# Editing an antibody Fv against the SPP1 gp16-like head completion protein

Target sequence: MSRRSVHSAIDRLGKEIDVLIEAKVGSDEFNNPEYQWIQSHTTRCVRTYPNRNTELNNRGGPRKQDHPVFLFGRDDAPDSNARIRYDGTLYELESPTVYDTHVAIFGKLVTETE

Starting Fv: VH: QVQLQESGPGLVKPSETLSLTCTVSGFSLSGVTVHWVRQAPGKGLEWLGVISTSGAAAYNTPFTSRLTISVDTSKNQFSLKLSSVTAADTAVYYCARLGFLFDLHWGQGTLVTVSS VL: EIVLTQSPDFQSVTPKEKVTITCRASQSVGRHLHWYQQKPDQSPKLLIKHTSQLESGIPSRFSGSGSGTDFTLTINSLEAEDAATYYCQQVKNGQWTFGQGTKLEIK

In silico complex, binder last:
């Protein structure tokens, strides 16, 4: 599949999402930098679940559906250490794989603390 | 309806600190950032920095030693302080709010003149 | 550091003509390129976001195209109210960068 065909598929099938990056808030009492996530920009991606089995997800086994793979156009992927907000849900991006046509990045669900 | 209003002294003497406030109304502060941009007379737009409602900030490299951006969420106010000003800091200063999915709103801008 | 270079710096144009403004990035910005219109004594107005997406309320005579390092703003059938300065902007890794601007005047 050509790079042009993959970008067209992402444009057609994908969703606009917010990208968050870390920004410095200050330093703690030991002079270590402290960071928080801020909104950076938007991009477009496709959310996939490459080994999803819907019947198994309802039985309390491993939660593979909580770890989607996001597909970005080659130049549209977040650079590093980013989070994304997809449909209101926060994911921490990890383990990027760069292909000739796109970038695939593993997403780990970020849950709010009660 | 989102509205942003910049305010400040209008005139600042060289070597002093320029202080501006951006008051934001008509939106939730969840997940938004406020950017500061300036424009010298007859010149282009220059990005200064950004802050979130949690106080996390980032600055354009030339300004890291002189610029502080802060927030007071109880007043929905974002503030800018630029120290050691010169005539080169004369500009219209804008604040801009960036929300989810690039939902962007600009203030009307305020002119600050640095003159002895 | 990303530098955006617009061309031309200035153009005097006749109403109803097609106008093309270019923006070149010193390195790829993907699709994260936006266009603004600014009239004298006004704040910048977002015209086009994400290279080609027309902002709500902007006339359809405006369009954007490009990718990576080369981007174009097109005004099809220029109108008198389009006399303004136009800026491209990149937003990558939280940093904003603006092109130097292109001033359009009406003959």
């Amino acid at each position: 599949m050509s790079r042009r065909s993959v970008h067209s598929a992402i444009d057609r099938l994908g969703k606009e999402i917010d990208v968050l990056i870390e920004a410095k808030v200050g330093s703690d009492e030991f002079n270590n930098p402290e960071y928080q996530w801020i909104q950076s920009h938007t991009t477009r991606c496709v959310r996939t679940y490459p080994n999803r089995n819907t019947e198994l997800n309802n039985r309390g086994g491993p939660r593979k559906q909580d770890h989607p793979v996001f597909l970005f156009g080659r130049d549209d992927a977040p650079d590093s250490n980013a989070r994304i907000r997809y449909d209101g849900t926060l994911y921490e991006l990890e383990s990027p794989t760069v292909y000739d046509t796109h970038v695939a990045i593993f997403g780990k669900l970020v849950t709010e603390t009660e | 309806q989102v509205q942003l209003q910049e305010s400040g002294p209008g005139l600042v003497k060289p070597s002093e600190t320029l202080s501006l406030t951006c008051t934001v109304s008509g939106f939730s502060l969840s997940g938004v950032t406020v950017h500061w941009v300036r424009q010298a007379p007859g010149k282009g737009l220059e990005w200064l920095g950004v802050i979130s409602t949690s106080g996390a900030a980032a600055y354009n490299t030339p300004f890291t030693s002189r610029l502080t951006i802060s927030v007071d969420t109880s007043k929905n106010q974002f503030s800018l302080k630029l120290s050691s000003v010169t005539a080169a800091d004369t500009a219209v200063y804008y604040c801009a709010r960036l929300g989810f999915l690039f939902d962007l709103h600009w203030g009307q801008g305020t002119l600050v003149t640095v003159s002895s | 550091e990303i530098v955006l270079t617009q061309s031309p710096d200035f153009q005097s144009v006749t109403p109803k003509e097609k106008v093309t403004i270019t923006c070149r990035a010193s390195q790829s910005v993907g699709r994260h390129l936006h266009w603004y219109q600014q009239k004298p004594d006004q704040s910048p107005k977002l015209l086009i976001k994400h290279t080609s997406q027309l902002e709500s309320g902007i006339p359809s005579r405006f369009s954007g195209s490009g990718s990576g390092t080369d981007f174009t703003l097109t005004i099809n059938s220029l109108e008198a109210e389009d006399a303004a300065t136009y800026y491209c902007q990149q937003v990558k890794n939280g940093q904003w960068t603006f092109g130097q601007g292109t001033k359009l005047e009406i003959k």

The site on the target, the SPP1 gp16-like head completion protein, consisted mainly of strands, with a loop carrying Asp75 and Asp76. In the starting model, CDR-H2 lay against target Ala23, Lys24, Gln36 and Ile38, while CDR-H3 met Glu16 to Asp18, Gln39 and Arg85. The VL loops covered target Ser40 to Arg44 and reached Glu16 and the acidic loop.

All structures and outcomes here were computed, and none was measured experimentally. Residues are numbered sequentially along each chain, with binder residues marked VH or VL. Each variant was built on and compared with the best design so far, called the reference.

## VH Leu101 to Trp

VH Leu101, in CDR-H3, rested against target Glu16 and Ile17, and its backbone hydrogen-bonded to Asp18. With Trp in its place, predicted affinity decreased sharply, and the starting design remained the reference. The variant could not be placed reliably on the target. The bulky indole may have been hard to accommodate in this design, but no contacts were available to test that idea.

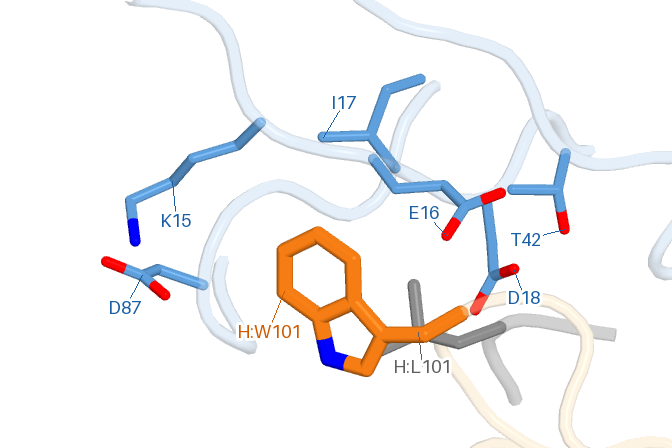
VH Leu101 (gray) to Trp (orange), with target residues in blue, including Glu16, Ile17 and Asp18. Here and below, any dashes link polar atoms that lie close in one sampled model; the discussion ignores those that don't recur across predictions.

## VL Gly30 to Thr

VL Gly30, in CDR-L1, only grazed target Asp75 and Asp76. The calculation strongly disfavored Thr, and the edit was dropped. Again, no dependable binding geometry emerged. Glycine takes little room and permits backbone angles that a branched residue resists, and either property could have mattered beside the acidic loop.

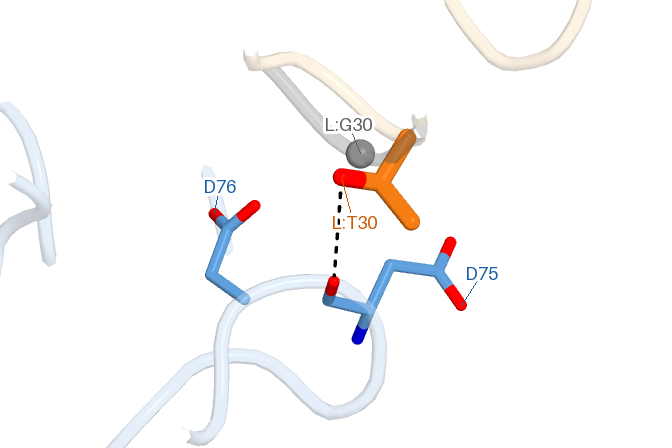
VL Gly30 to Thr, beside target Asp75 and Asp76.

## VH Leu101 to Phe

Phe replaced the VH leucine that lay against target Glu16 and Ile17 and bonded to Asp18. Predicted affinity decreased, so Leu stayed. Phe kept the backbone hydrogen bond and the Glu16 contact but lost Ile17. Elsewhere, VH Ala56 gained contact with target Gln36, and VL Arg31 with target His7. In this setting, a flat ring may have fitted the strand less well than leucine did.

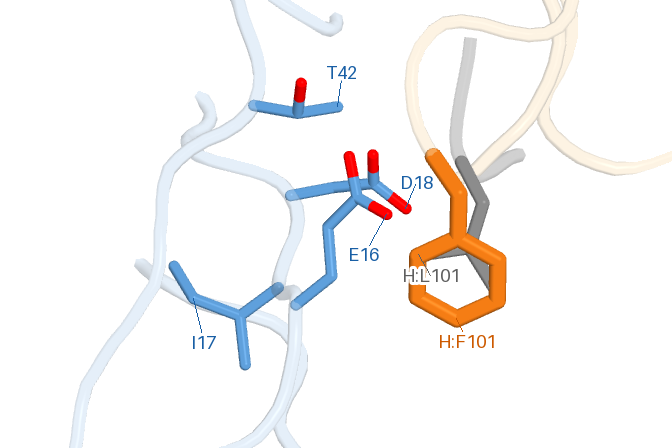
VH Leu101 to Phe, with target Glu16, Ile17, Asp18 and Thr42.

## VL Lys92 to Arg

VL Lys92, in CDR-L3, had no persistent contact with the target. Arg increased predicted affinity, and this variant became the reference.

The arginine only brushed target His41 and Asp79. VL Lys49 gained a salt bridge to target Glu16, while VL Arg31 came against target His7 and lost its backbone hydrogen bond to Asp76. A guanidinium group is a plausible neighbor for an acidic loop, but such light contact did not clearly explain the gain, which may have come from shifts across the interface.

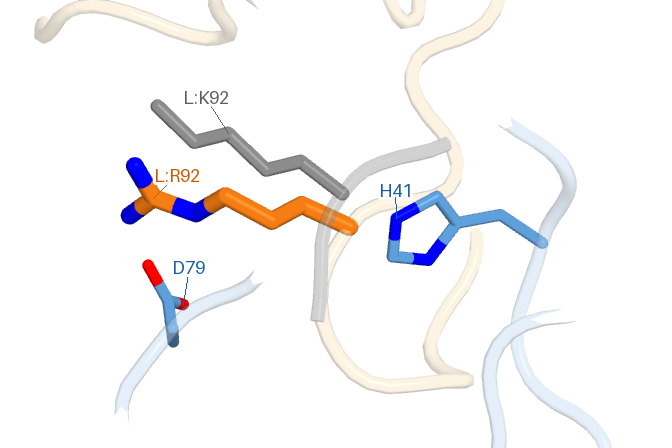
VL Lys92 to Arg, near target His41 and Asp79.

## VL Val91 to Asp and VL Gly94 to Ala

In CDR-L3, VL Val91 lay against target His41, and the backbone of VL Gly94 hydrogen-bonded to target Ser40. The pair of edits was favored by the calculation, and both joined VL Arg92 in the new reference.

Asp kept the His41 contact. Ala kept the backbone bond and added packing against target Ile21 and Ser40. VH Phe102 now met target Thr42, and VL Ser28 recovered its starting hydrogen bond to target Asp75. VL Arg31 left target His7 and sat close to the like-charged Arg44. The added methyl may have filled a small gap, and Asp may have suited the polar histidine, but their contributions were not separated.

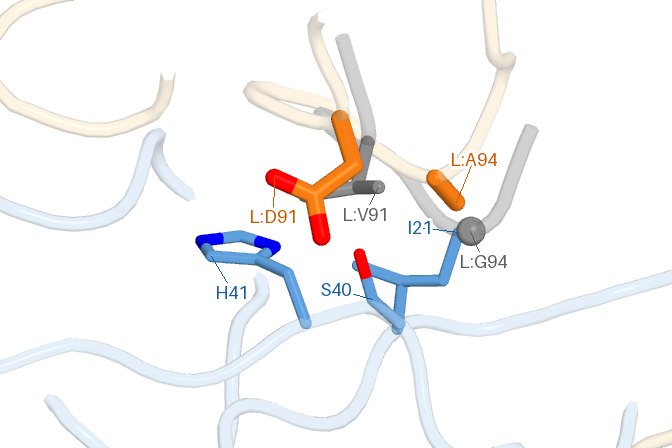
VL Val91 to Asp and VL Gly94 to Ala, with target Ile21, Ser40 and His41.

## VL Gln53 to Glu

VL Gln53, in CDR-L2, had hydrogen-bonded to target Glu16 at the start but had no lasting contact in the current reference. Glu left predicted affinity about the same and was not kept. It also made no stable contact, which probably explains why the added charge mattered little.

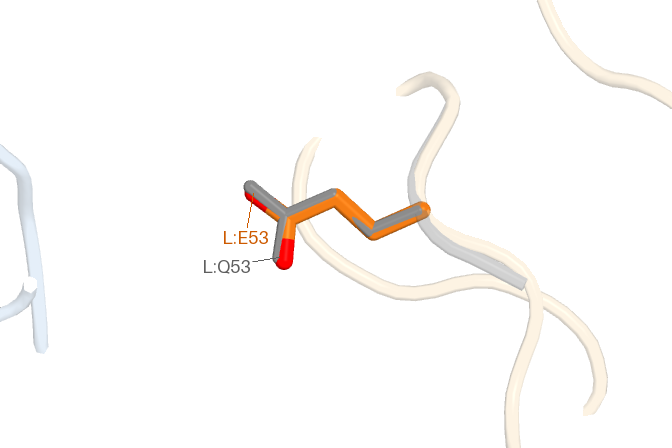
VL Gln53 to Glu, with no target residue near enough to be drawn.

## VL His32 to Asn

VL His32, in CDR-L1, nestled against target His41, Thr43 and Asp76, hydrogen-bonding to Thr43 and the backbone of Thr42. The calculation showed no clear preference between His and Asn, and the reference stood.

Asn retained only the bond to the Thr42 backbone. VH Phe102 lost its contact with target Thr42, and VL Arg31 lost its salt bridges to target Asp11 and Asp76. An amide can mimic a histidine ring nitrogen in hydrogen bonding, which may have preserved the important interaction, though it was unclear why the losses cost so little.

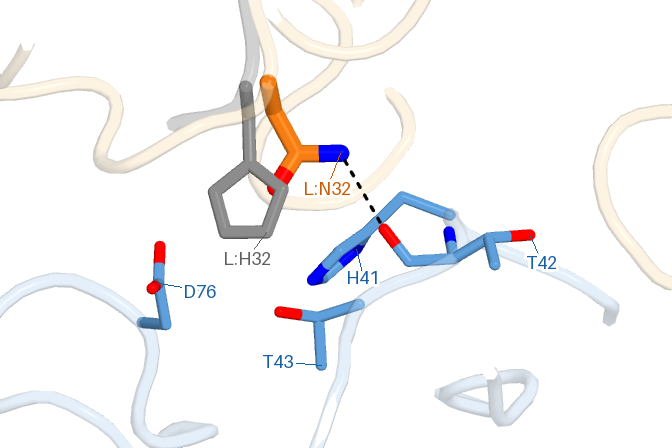
VL His32 to Asn, with target His41, Thr42, Thr43 and Asp76.

## VH Val50 to Leu

VH Val50, in CDR-H2, made glancing contact with target Ile38. Predicted affinity was essentially unchanged with Leu, so Val was retained. The longer side chain still only skimmed Ile38, apparently burying little extra surface. VH Thr33 exchanged its packing against target Gln39 for a hydrogen bond to that residue's backbone.

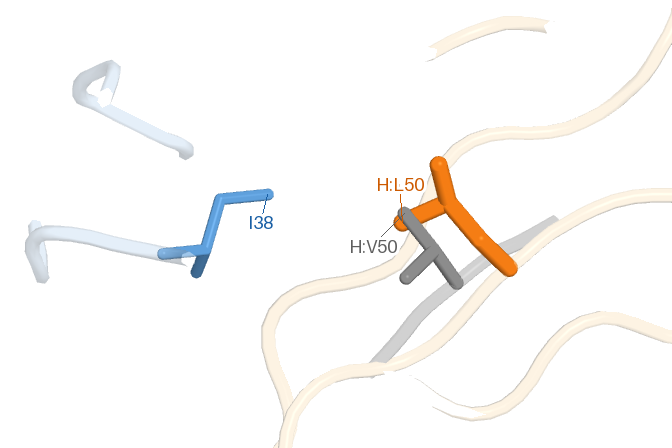
VH Val50 to Leu, beside target Ile38.

## VH Ser30 to Gly and VL Gly30 to His

VH Ser30, in CDR-H1, had no regular target contact, and VL Gly30 lightly touched target Asp75 and Asp76. Together the edits caused a large decrease in predicted affinity and were discarded.

VH Gly30 remained out of contact, while VL His30 pressed against target Asp75 and hydrogen-bonded to its backbone. VH Thr33 and Val50 gained packing against target Ile38, and VH Ser54 bonded to target Gln36. However, VH Ala56 lost target Ala23 and Val25, and VH Ala57 lost its backbone pairing with target Lys24. A side chain at VL position 30 may have shifted the whole Fv, consistent with the Thr result, although the VH edit could also have contributed.

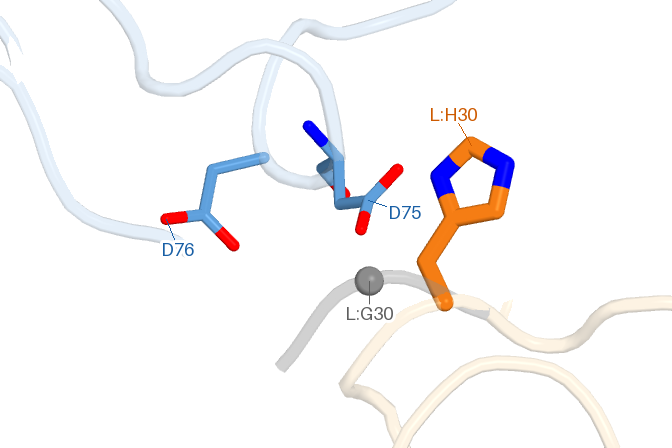
VL Gly30 to His, beside target Asp75 and Asp76.

## VH Thr33 to Val

VH Thr33, in CDR-H1, leaned on target Gln39. Val was neither favored nor disfavored and was not carried forward. It made the same contact, suggesting that the branched shape mattered more than the hydroxyl. The contact between VH Phe102 and target Thr42 disappeared, as did the salt bridge from VL Arg31 to target Asp76.

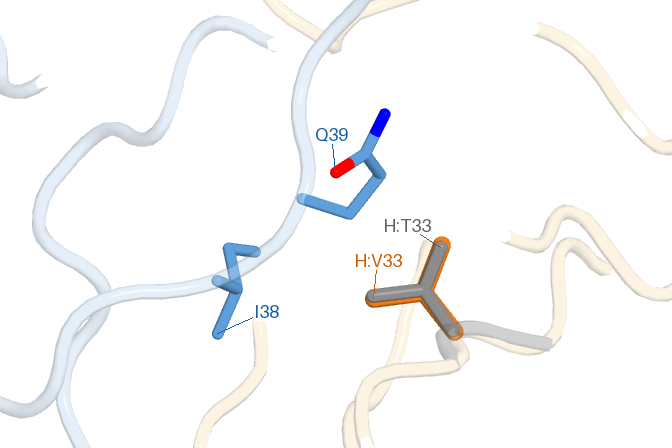
VH Thr33 to Val, with target Ile38 and Gln39.

## VL Arg92 to Lys

In the current reference, VL Arg92 hydrogen-bonded through its backbone to target His41 and also bonded to the backbone of Asp75 and Ala77. Restoring Lys made little difference to predicted affinity, and Arg stayed. Lys merely grazed His41. The earlier advantage of Arg thus seemed to depend on context, perhaps mattering less once VL Asp91 and Ala94 were present.

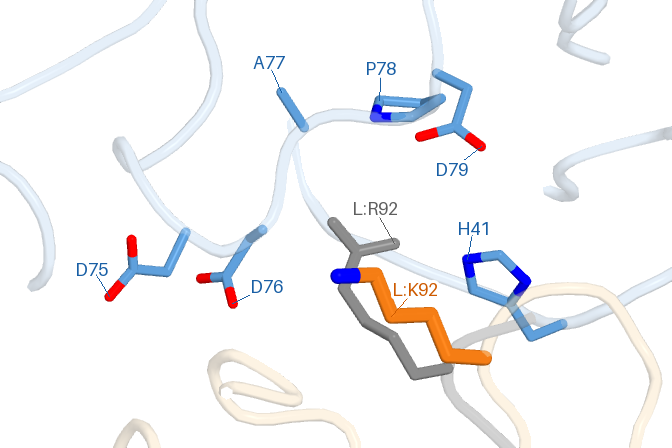
VL Arg92 to Lys, with target His41 and the loop from Asp75 to Asp79.

## VH Ala56 to Gly and VL His32 to Asn

VH Ala56, in CDR-H2, sat against target Ala23 and Val25, while VL His32 engaged target His41 to Thr43 and Asp76. Predicted affinity held roughly level, and neither edit was adopted.

Gly had only faint contact with target Ala23 to Val25 and Ile38, and Asn again kept just the bond to the Thr42 backbone. VH Phe102 lost target Thr42, and VL Asp91 lost target His41. The alanine methyl therefore appeared dispensable here.

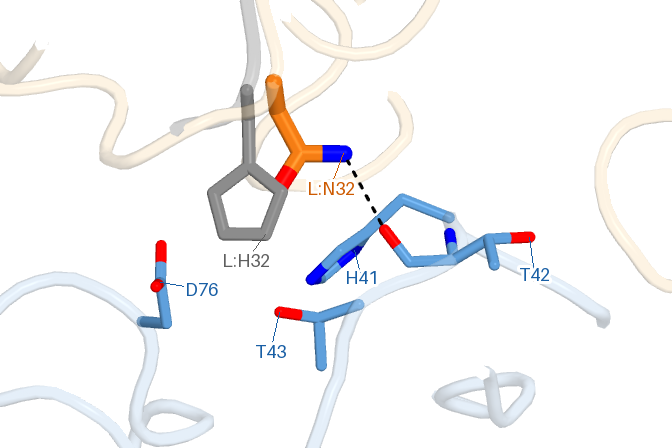
VL His32 to Asn in the variant also carrying VH Gly56, with target His41 to Thr43 and Asp76.

## VH Ala57 to Thr and VL His32 to Asn

VH Ala57, in CDR-H2, paired backbone to backbone with target Lys24, and VL His32 held the contacts just described. The calculation rated this variant about equal to the reference, which was retained.

Thr preserved the pairing, plausibly because that bond does not involve the side chain. Asn touched target His41 and bonded to the Thr42 backbone. Target His41 gained a hydrogen bond from the VL Asn93 backbone but lost that from VL Arg92, along with its packing against VL Asp91. VH Phe102 again left target Thr42.

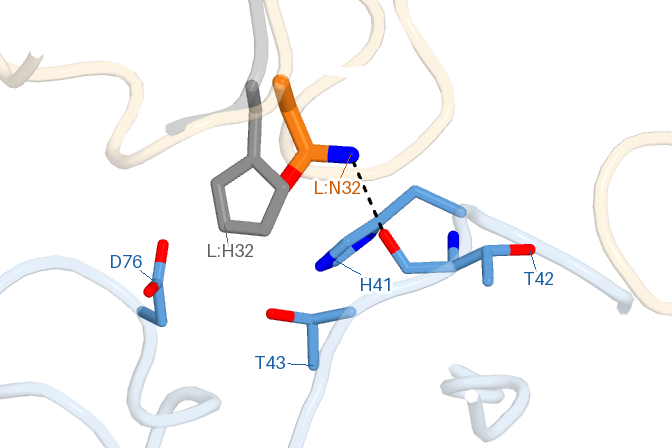
VL His32 to Asn in the variant also carrying VH Thr57, with target His41 to Thr43 and Asp76.

## VH Leu101 to Trp in the current reference

VH Leu101 still contacted target Glu16, Ile17 and Asp18 when Trp was tried again. This time predicted affinity hardly moved, and Leu was kept.

Trp lay against Glu16, hydrogen-bonded to its backbone and preserved the bond to Asp18. The Ile17 contact was lost, as was the packing of VH Leu98 against target Gln39 and VH Phe102 against target Thr42. The edited CDR-L3 may have anchored the Fv well enough to tolerate a ring that the starting design could not.

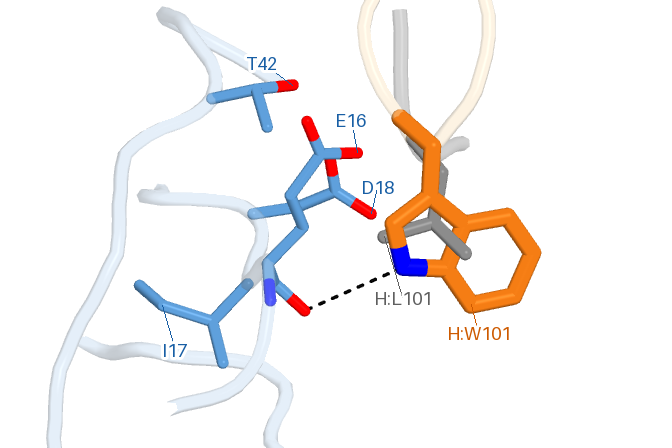
VH Leu101 to Trp, with target Glu16, Ile17, Asp18 and Thr42.

## VH Ser54 to Glu and VH Phe100 to Pro

VH Ser54, in CDR-H2, touched target Gln36, and VH Phe100, in CDR-H3, lay against target Asp18 and Arg85. The combination was neutral in the calculation and was set aside. Glu still met Gln36, whereas Pro only brushed Asp18 and Gln39. Either the aromatic packing contributed little or the edits offset each other.

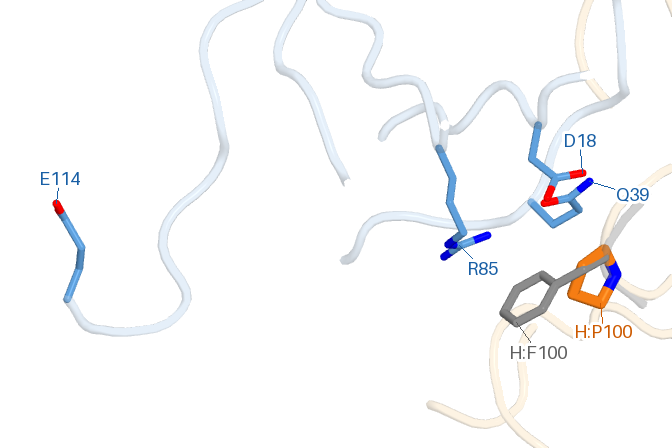
VH Phe100 to Pro, with target Asp18, Gln39, Arg85 and Glu114.

## VL Arg31 to Lys and VL Arg92 to Pro

VL Arg31, in CDR-L1, formed salt bridges with target Asp11 and Asp76, lay against Asp76 and the like-charged Arg44, and bonded to Asp76 through its backbone. VL Arg92 bonded to target His41, Asp75 and Ala77. No clear change in predicted affinity followed, and the reference stood.

Lys kept the Asp11 salt bridge and the packing and backbone bond with Asp76. Pro, which lacks a backbone NH, rested against His41 without the former hydrogen bonds, while the VL Asn93 backbone gained one to target Ser40. Less repulsion from target Arg44 may have balanced the losses.

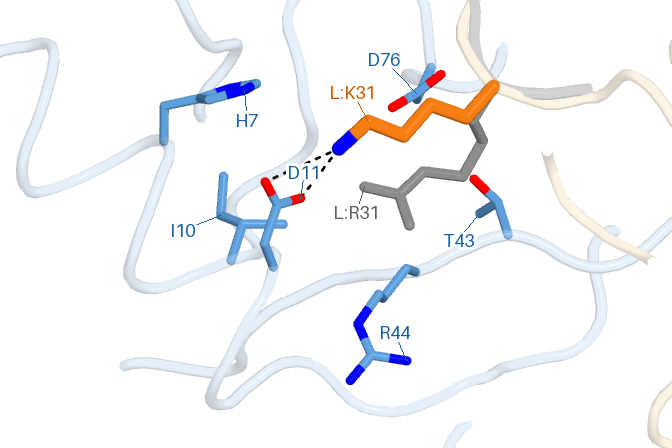
VL Arg31 to Lys, with target residues including Asp11, Arg44 and Asp76.

## The resulting design

The best design carried VL Val91 to Asp, Lys92 to Arg and Gly94 to Ala, all in CDR-L3. Its predicted affinity was much higher than that of the start, and its interface was modelled with confidence.

Final Fv: VH: QVQLQESGPGLVKPSETLSLTCTVSGFSLSGVTVHWVRQAPGKGLEWLGVISTSGAAAYNTPFTSRLTISVDTSKNQFSLKLSSVTAADTAVYYCARLGFLFDLHWGQGTLVTVSS VL: EIVLTQSPDFQSVTPKEKVTITCRASQSVGRHLHWYQQKPDQSPKLLIKHTSQLESGIPSRFSGSGSGTDFTLTINSLEAEDAATYYCQQDRNAQWTFGQGTKLEIK

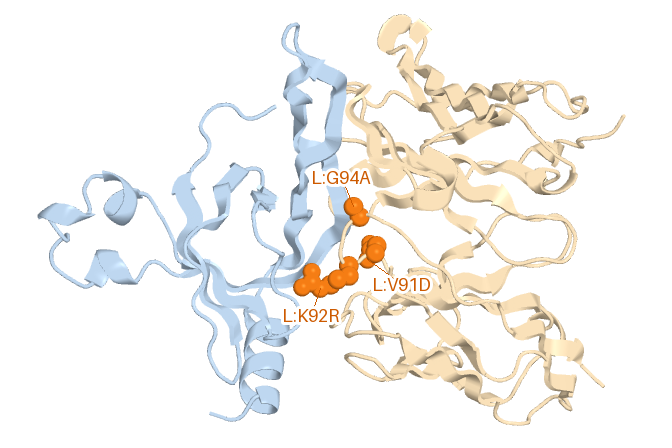
The whole final complex, with the target pale blue, the binder pale orange and the side chains that differ from the start as orange spheres.

## What the predictions favor

The predictions favored a CDR-L3 fitted closely to target Ile21, Ser40 and His41, with Asp at VL 91 and a small Ala at VL 94, supported as a pair. Arg at VL 92 reached the acidic loop, although Lys served about as well once that pair was present.

Hydrogen bonds involving backbone recurred in tolerated variants: VH 57 to target Lys24, VH 101 to target Asp18, and His or Asn at VL 32 to target Thr42. A positive side chain at VL 31 complemented target Asp11 and Asp76, though no uncharged residue was tried. Leu was the most dependable choice at VH 101. The edits at VH 33, 50, 54, 56, 57 and 100 and at VL 53 were tolerated, some only tested in pairs, but brought no gain.

The calculations argued against replacing Gly at VL 30, since both variants that did so were strongly disfavored. They also cautioned against aromatic rings at VH 101, which decreased predicted affinity in the starting design and at best matched Leu after CDR-L3 was edited.